Q: What chemical problem does this site pose?

A: The target is a minor capsid protein from Bacillales, or perhaps one domain of it. The site mixes oily side chains with charged ones and exposed backbone, so a binder must cover nonpolar surface while finding partners for the polar groups it cuts off from water. All structures and outcomes here are a model's predictions, not laboratory measurements.

Q: The target's sequence is: MRIGPLPKRWLIHSIEYYEYLGEDDWSNPIYDDPIVIKNVRFDNSTVFSRDTTQTKVLADAVIFVDVTHSDPVLDFKERSKIQFNGRDMILQKVIPCFYPHKNEVRHYELEVI

The starting minibinder, 74 residues long, is: DEYEEEWDKFIQRIFEAVAKRYGLDAGKMSIKNLHFLSIDGNIVIFYIKFEGRTFFVKVEIDEDPDSAEIKELQ

Predicted complex (target, then binder):
């Protein structure tokens, strides 16, 4: 079975992405102006870490950004802020995910807390 | 389009496998019951939340859905 991009009809959400630019003199994060990213999927999913012996919960949600259907697709940066439906979250991990049987990124999974 | 139908068929087969194992009605399940955790290469991982119950599913694309790792979470 050949699997293409994530179905656009699953990608019904929009998020605001505020790129992490560093910290000020008081260690407060500094963010860039927001970019709206359309056609993503936000799932309230428990995310487990893959440590040596156990999966451990590290994130409250995963955001799926599809290279084909989402707009724009950015070079996502850990510590960036993401807002969805009035909820502010911090980007913990950016996971590039590939098509089966070829070395090409299909989508990114953004783990947020 | 063609890829969306392939994904829909894949998901429906998983609904049927979970329903068969736990005595559920797959006809009442939909994409709204899915909470995707990871989709990478051949491996799909998600939770199904249905009628107050939660099921972990880990499956390889193109494998028999009956061979999927399916567990009810407590």
């Amino acid at each position: 079975m050949r699997i293409g991009p994530l179905p656009k009809r699953w990608l019904i959400h929009s998020i605001e992405y505020y790129e992490y630019l560093g910290e000020d003199d008081w260690s407060n994060p500094i963010y860039d102006d927001p970019i709206v990213i359309k056609n993503v999927r936000f799932d309230n999913s428990t995310v487990f870490s893959r440590d040596t012996t156990q999966t451990k919960v590290l994130a409250d949600a995963v955001i799926f950004v599809d290279v084909t259907h989402s707009d724009p697709v950015l070079d996502f940066k850990e510590r960036s802020k993401i807002q969805f439906n009035g909820r502010d979250m911090i980007l913990q991990k950016v996971i590039p995910c590939f098509y089966p049987h070829k070395n090409e990124v299909r989508h990114y999974e953004l783990e947020v807390i | 389009d063609e890829y969306e139908e392939e994904w829909d068929k894949f998901i429906q087969r998983i609904f049927e496998a979970v329903a068969k194992r736990y005595g559920l009605d797959a006809g009442k399940m939909s994409i709204k019951n899915l909470h995707f955790l990871s989709i990478d290469g051949n491996i799909v991982i998600f939770y199904i939340k249905f009628e107050g119950r939660t099921f972990f599913v880990k499956v390889e694309i193109d494998e028999d859905p009956d061979s999927a790792e399916i567990k009810e979470l407590q």

Round 1 makes the replacement I39E in the binder's first strand. I39 rests against target F64 and H107, and its backbone hydrogen-bonds to H107 and E109. What happens?

A: By the model, the variant is far less likely to bind, and it has no reliable placement. Glutamate probably brings charge into a nonpolar contact, close to the target's acidic E109.

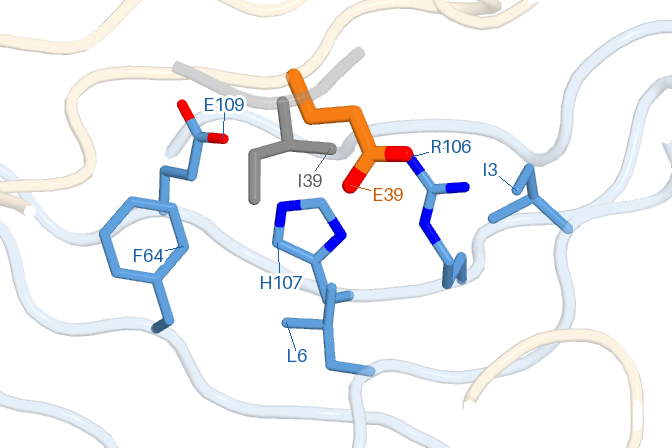
I39E overlaid on the earlier pose near target F64, H107 and E109, with the old side chain gray, the new one orange and target residues blue. These views use one predicted model apiece and draw its polar contacts as dashes; the text goes by what most predictions agree on, which may be fewer bonds.

Q: Round 2 is D8L. In the binder's first helix, D8 forms a salt bridge with target R9.

A: This is predicted to impair binding, and the complex becomes uncertain. Leucine cannot pair with arginine's charge, a likely explanation.

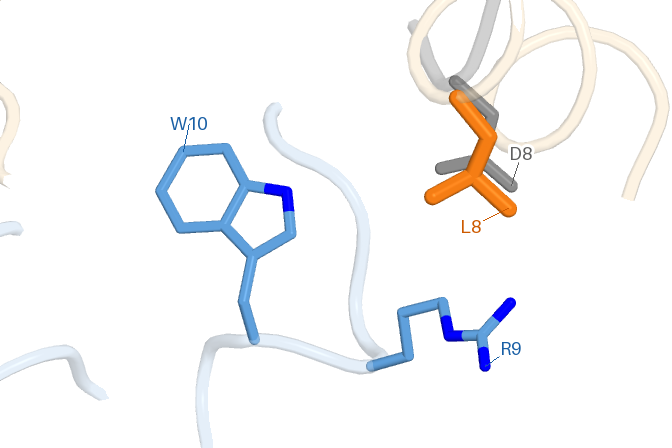
D8L beside target R9 and W10.

Q: Round 3 combines Y3K, I31Q and K49L. Helical Y3 lies against target I3, G4 and P5, loop residue I31 meets target W10, and K49, in the second strand, grazes target N44.

A: Predicted binding suffers badly, with no dependable arrangement. Making two hydrophobic contacts polar may be responsible, but no replacement can be singled out.

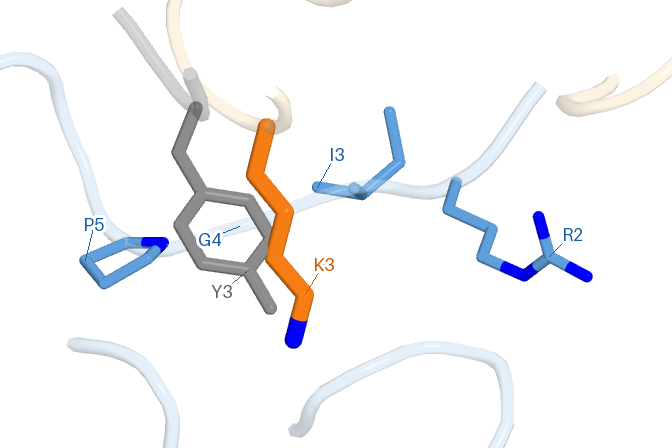
Y3K near target R2, I3, G4 and P5.

Q: What about I11K in round 4? I11, on the first helix, leans against target W10.

A: The model finds it much less likely to bind and cannot place it convincingly. The tryptophan seems to want a nonpolar neighbor, and lysine's charge would be costly to bury.

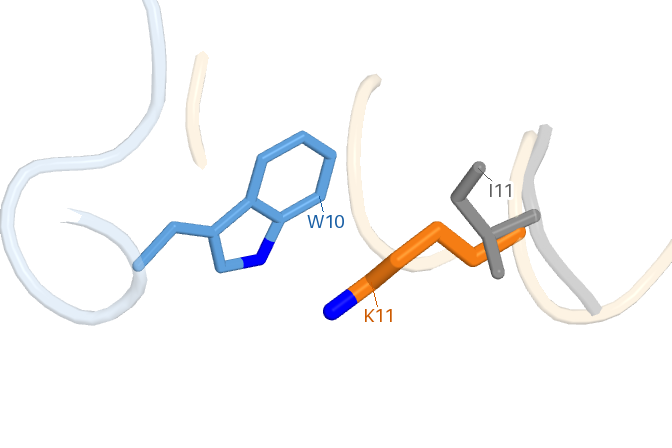
I11K overlaid on the earlier pose beside target W10.

Q: Round 5 is F36V, in the first strand. F36 contacts target W10 and F64, with backbone hydrogen bonds to D43 and S45.

A: The replacement is predicted to impair binding, leaving the pose in doubt. Valine is oily too, but probably too short to span the target's two rings.

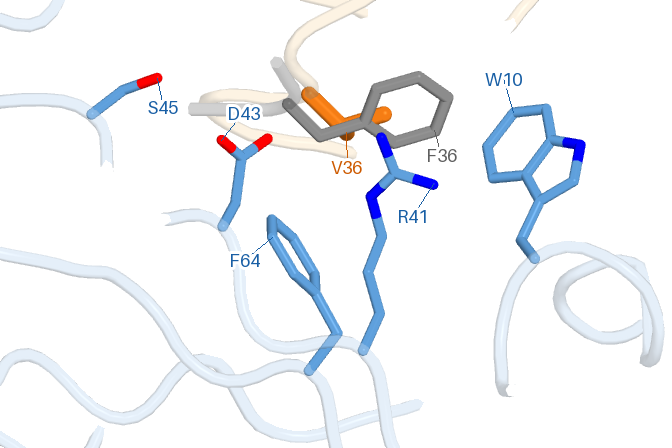
F36V among target W10, R41, D43, S45 and F64.

Q: Round 6 is L34V, in the same strand. L34 hydrogen-bonds through its backbone to target R41.

A: By the model, this design is far more likely to bind, and it becomes the running best. V34 keeps the same bond, so the contacts do not explain the gain. Valine's branched side chain favors strands and may steady this one.

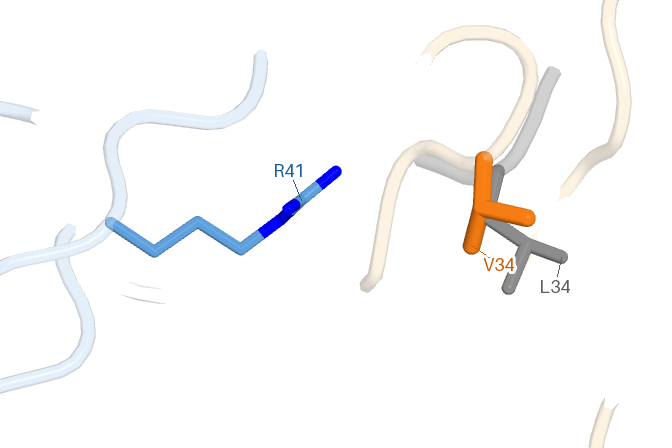
L34V beside target R41.

Q: Round 7 adds E6K, V34A and D62E to that design. Helical E6 and loop residue D62 touch target M1, D62 also bonds to its backbone, and V34 holds the backbone bond to target R41.

A: Predicted binding hardly moves, so V34 stays, as do E6 and D62. K6 and E62 let go of the target, while A34 keeps its bond. Binder E2 loses a salt bridge to target R2, and binder Y3 trades packing for hydrogen bonds to target G4 and P5. Gains and losses may cancel.

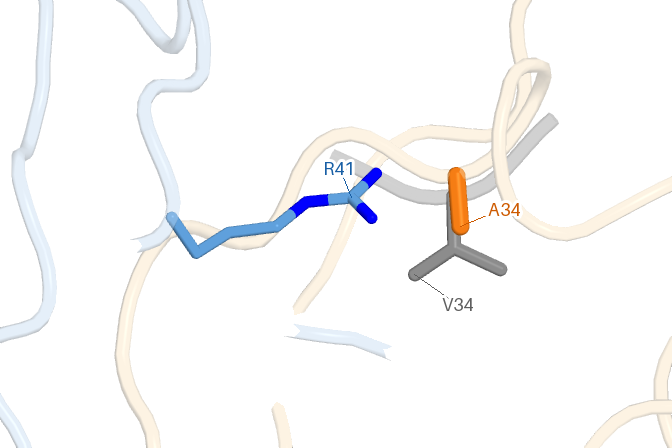
V34A beside target R41.

Q: Round 8 is I39D. In the running best, I39 contacts target L6, F64 and H107, with backbone bonds to R106, H107 and E109.

A: A large impairment is predicted, and no trustworthy pose emerges. Like glutamate, aspartate seems to put charge where nonpolar bulk belongs.

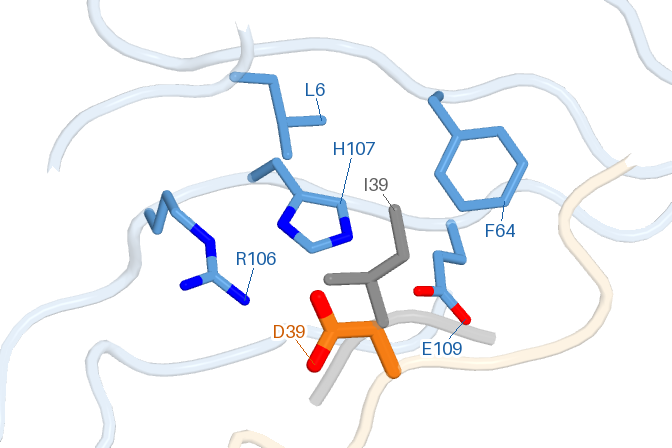
I39D overlaid on the earlier pose near target L6, F64, H107 and E109.

Q: Round 9 is L73W. L73, in a loop near the binder's end, has no lasting contact with the target.

A: The design is about as likely to bind as before, by the model, and L73 stays. W73 reaches target V47 and F48, but extra contact at this edge apparently adds little.

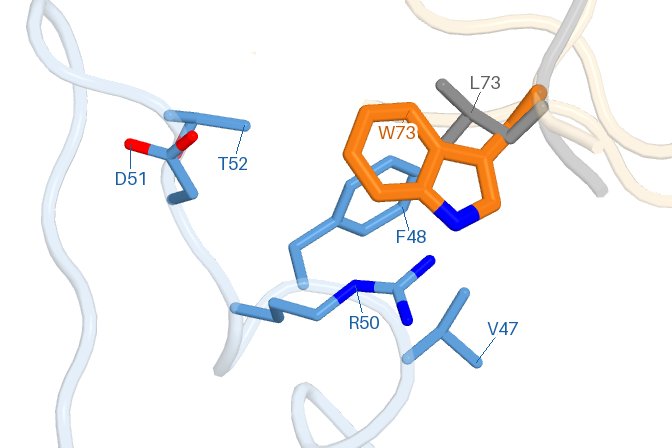
L73W near target V47 and F48.

Q: Round 10 brings I11M, H35K and N42D. I11 touches target W10, strand residue H35 meets target D43, and loop residue N42 rests on target P100.

A: Predicted binding stays level, and none is kept. M11 and K35 hold the same partners, while D42 only brushes P100. Binder W7 gains contact with target I3, and binder F36 a backbone bond to target S45. Methionine, unlike lysine, plausibly preserves the nonpolar cover for W10.

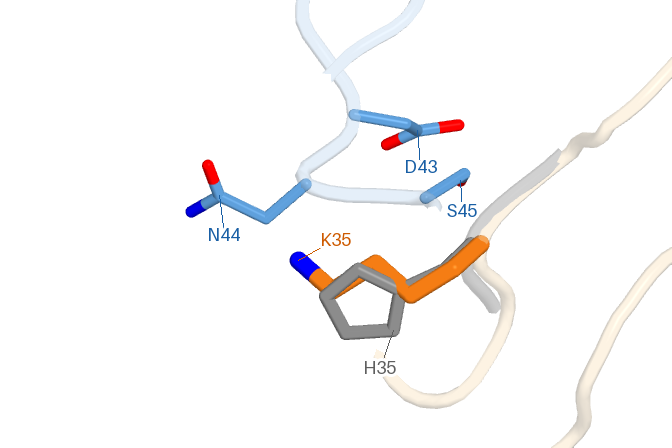
H35K near target D43, N44 and S45.

Q: Round 11 is E2R. At the start of the first helix, E2 lies against target R2 and forms a salt bridge with it.

A: The model sees no real change, so E2 remains. The new arginine sits near a like charge, and binder W7 picks up target I3. Water may screen this peripheral pair.

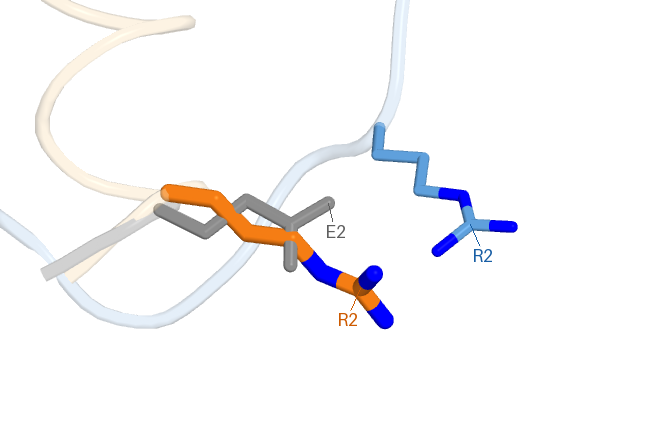
E2R beside target R2.

Q: Round 12 joins E5K, L37Y and N42S. Helical E5 grazes target R9, strand residue L37 skims target S45, V62, F64 and E109, and N42 rests on target P100.

A: Together they are predicted to impair binding severely. K5 loses touch, Y37 meets target V47, and S42 scarcely reaches P100. New hydrogen bonds form to target E109 and R106, but links to R2, K8 and R41 disappear. The bulky tyrosine may shift the fit, though its effect is not isolated.

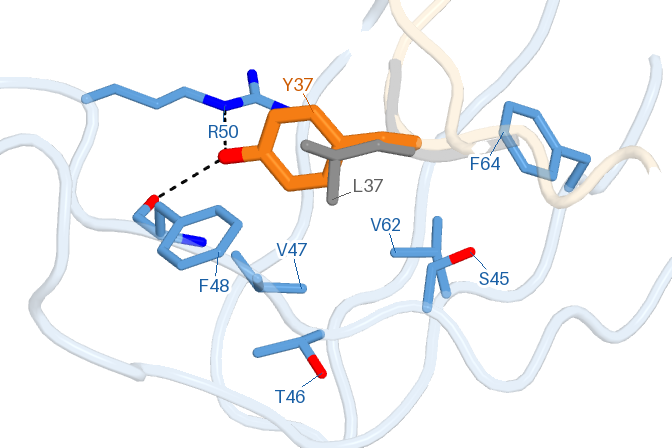
L37Y near target S45, V47, V62 and F64.

Q: Round 13 has E4D, L37A and I39F. Helical E4 touches target P7, bonds to the backbone of target K8, and holds target R9 through packing, a backbone bond and a salt bridge. L37 skims its target neighbors, and I39 sits against target L6, F64 and H107.

A: This variant is far less likely to bind, by the model. D4 keeps the packing and salt bridge but drops the other bonds, and A37 only grazes target E109. F39 touches target L6, R106 and H107, but loses F64 and the backbone bonds to H107 and E109. The ring may pry the strand away, although the blame cannot be divided.

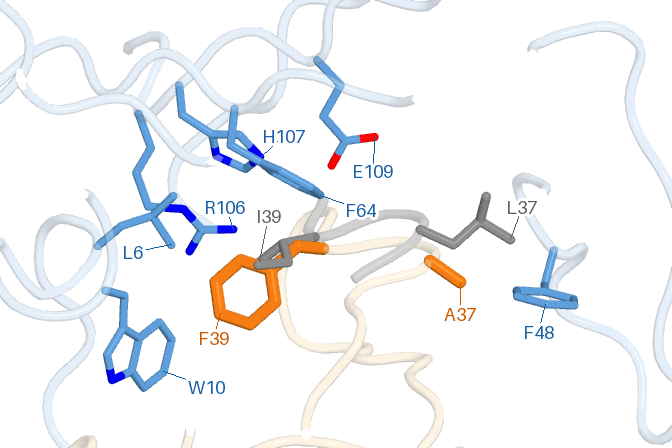
I39F and L37A near target L6, F64, R106, H107 and E109.

Q: Round 14 is I39N, again replacing the isoleucine against target L6, F64 and H107.

A: Predicted binding falls sharply, with no settled pose. Asparagine is neutral, so charge alone cannot explain this position's sensitivity. The spot appears to need a compact hydrophobic group.

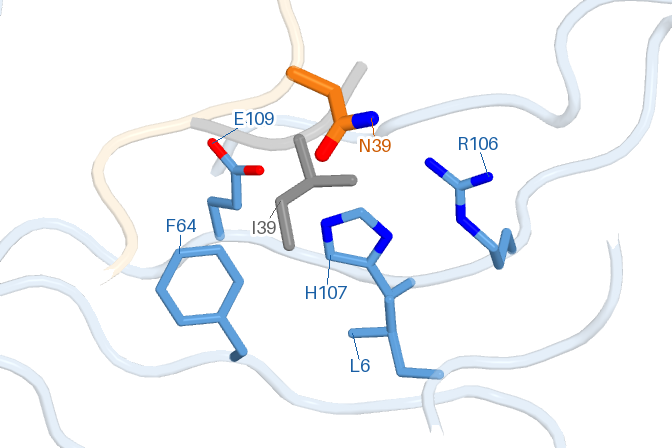
I39N overlaid on the earlier pose near target L6, F64, H107 and E109.

Q: Round 15 is D62Q. D62 touches target M1 and hydrogen-bonds to its backbone.

A: The chance of binding is essentially unchanged in the model, and D62 stays. Q62 makes no persistent contact, suggesting that this bond is dispensable.

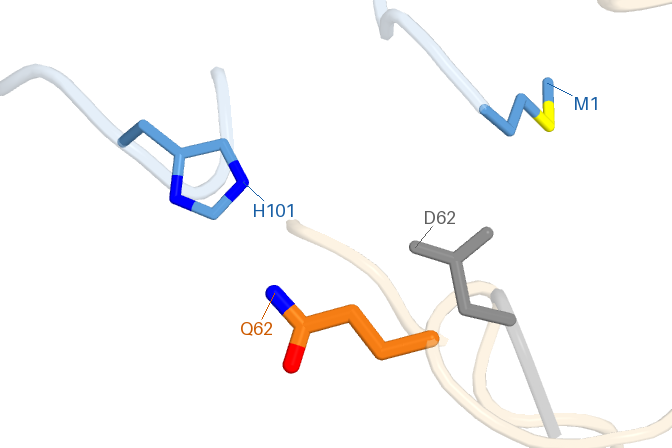
D62Q near target M1 and H101.

Q: Round 16 combines E4D, Y47N and I61L. E4 engages target P7, K8 and R9. Y47, in the second strand, bonds to the backbone of target N44, and loop residue I61 contacts target M1 and I3.

A: The set is predicted to improve binding, and all three join V34 in the running best. D4 retains P7 and the R9 salt bridge, N47 leaves the target, and L61 adds target P100 to its contacts. Binder E6 gains target R2, and binder F36 a backbone bond to target S45. Better seating could explain it, but no single replacement earns the credit. E4D's presence here suggests that round 13's loss involved its companions.

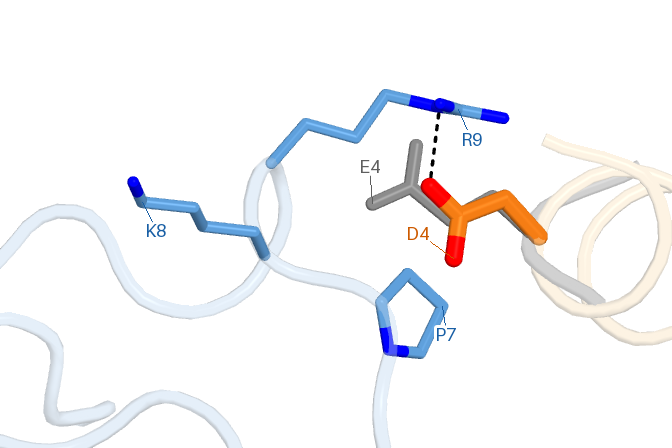
E4D beside target P7, K8 and R9.

Q: Round 17 tries E6I, F36L and N42D. E6 touches target M1 and R2. F36 contacts target W10, R41 and F64, with backbone bonds to D43 and S45. N42 brushes target P100 and H101.

A: The model rates it much less likely to bind. I6 keeps only M1, D42 grazes P100, and L36 retains its packing partners but loses the S45 bond. Binder F10 also parts from target M1, and binder I39 from target L6. Losing the flat ring is a plausible cause, given F36V, but is not isolated here.

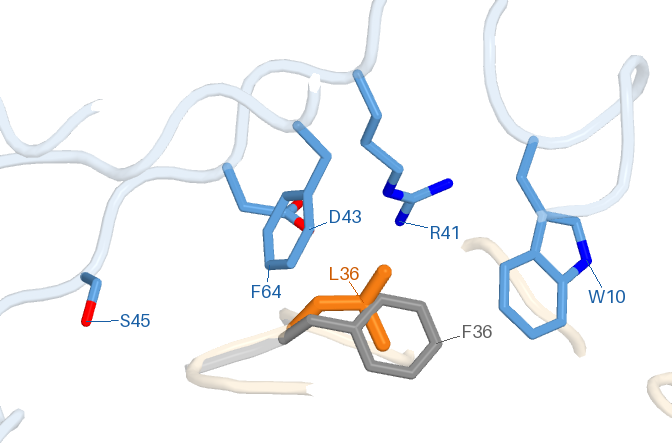
F36L among target W10, R41, D43, S45 and F64.

Q: Round 18 is F36Y, at that same contact with target W10, R41 and F64.

A: It is predicted to impair binding greatly, and the model cannot position it reliably. Tyrosine adds only a hydroxyl, which may lack room or a hydrogen-bond partner. With valine and leucine, this suggests a close fit to phenylalanine.

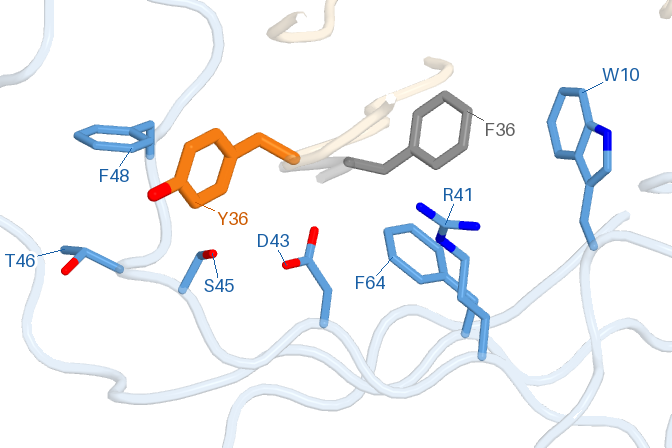
F36Y among target W10, R41, D43, S45 and F64.

Q: Round 19 is D62L. D62 hydrogen-bonds to the backbone of target M1.

A: By the model, the variant is less likely to bind, so D62 stays. Yet L62 and its binder neighbors E63 and D64 all form backbone bonds with target M1, so the contacts do not explain the loss. Since glutamate and glutamine are tolerated, this loop may prefer a polar side chain.

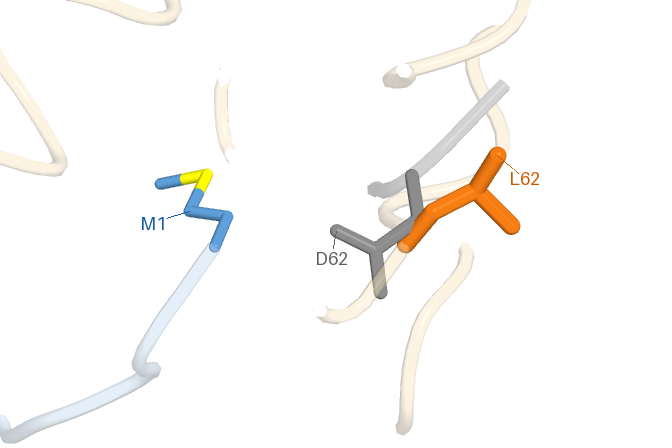
D62L beside target M1.

Q: Which design comes out best overall?

A: The one from round 16, carrying E4D, L34V, Y47N and I61L. It has a confidently modelled interface and is predicted to be far more likely to bind than the start.

Its sequence is: DEYDEEWDKFIQRIFEAVAKRYGLDAGKMSIKNVHFLSIDGNIVIFNIKFEGRTFFVKVELDEDPDSAEIKELQ

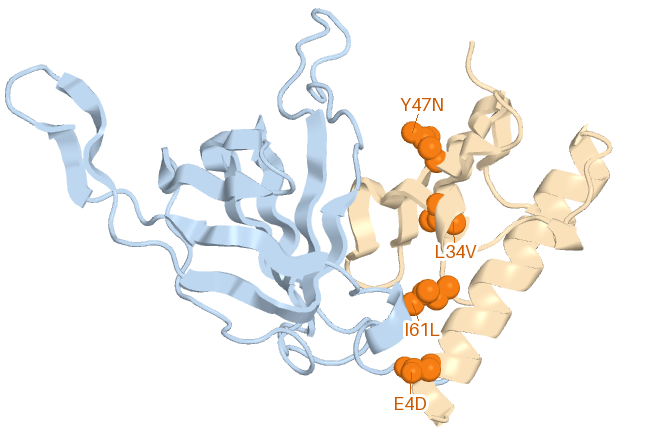
The final complex, with the target pale blue, the binder pale orange and side chains that differ from the start as orange spheres.

Q: What does this target want from a binder?

A: The predictions favor a strand that hydrogen-bonds through its backbone to target R41, D43, S45, H107 and E109. On that binder strand, they favor valine over leucine at 34, phenylalanine at 36 against target W10 and F64, and isoleucine at 39 against target L6, F64 and H107.

On the binder's helix, they favor a nonpolar residue at 11 for target W10, and acids at 4 and 8 for target R9. Binder Y3, W7, I31 and L61 add hydrophobic contact with the target's N-terminal stretch, though none is tested alone. Binder positions 2 and 73 look more forgiving.

The predictions argue against polar or charged side chains at binder 39, lysine at 11, a smaller residue or an added hydroxyl at 36, and leucine at 8 or 62. Extra contacts at the rim do not by themselves improve predicted binding.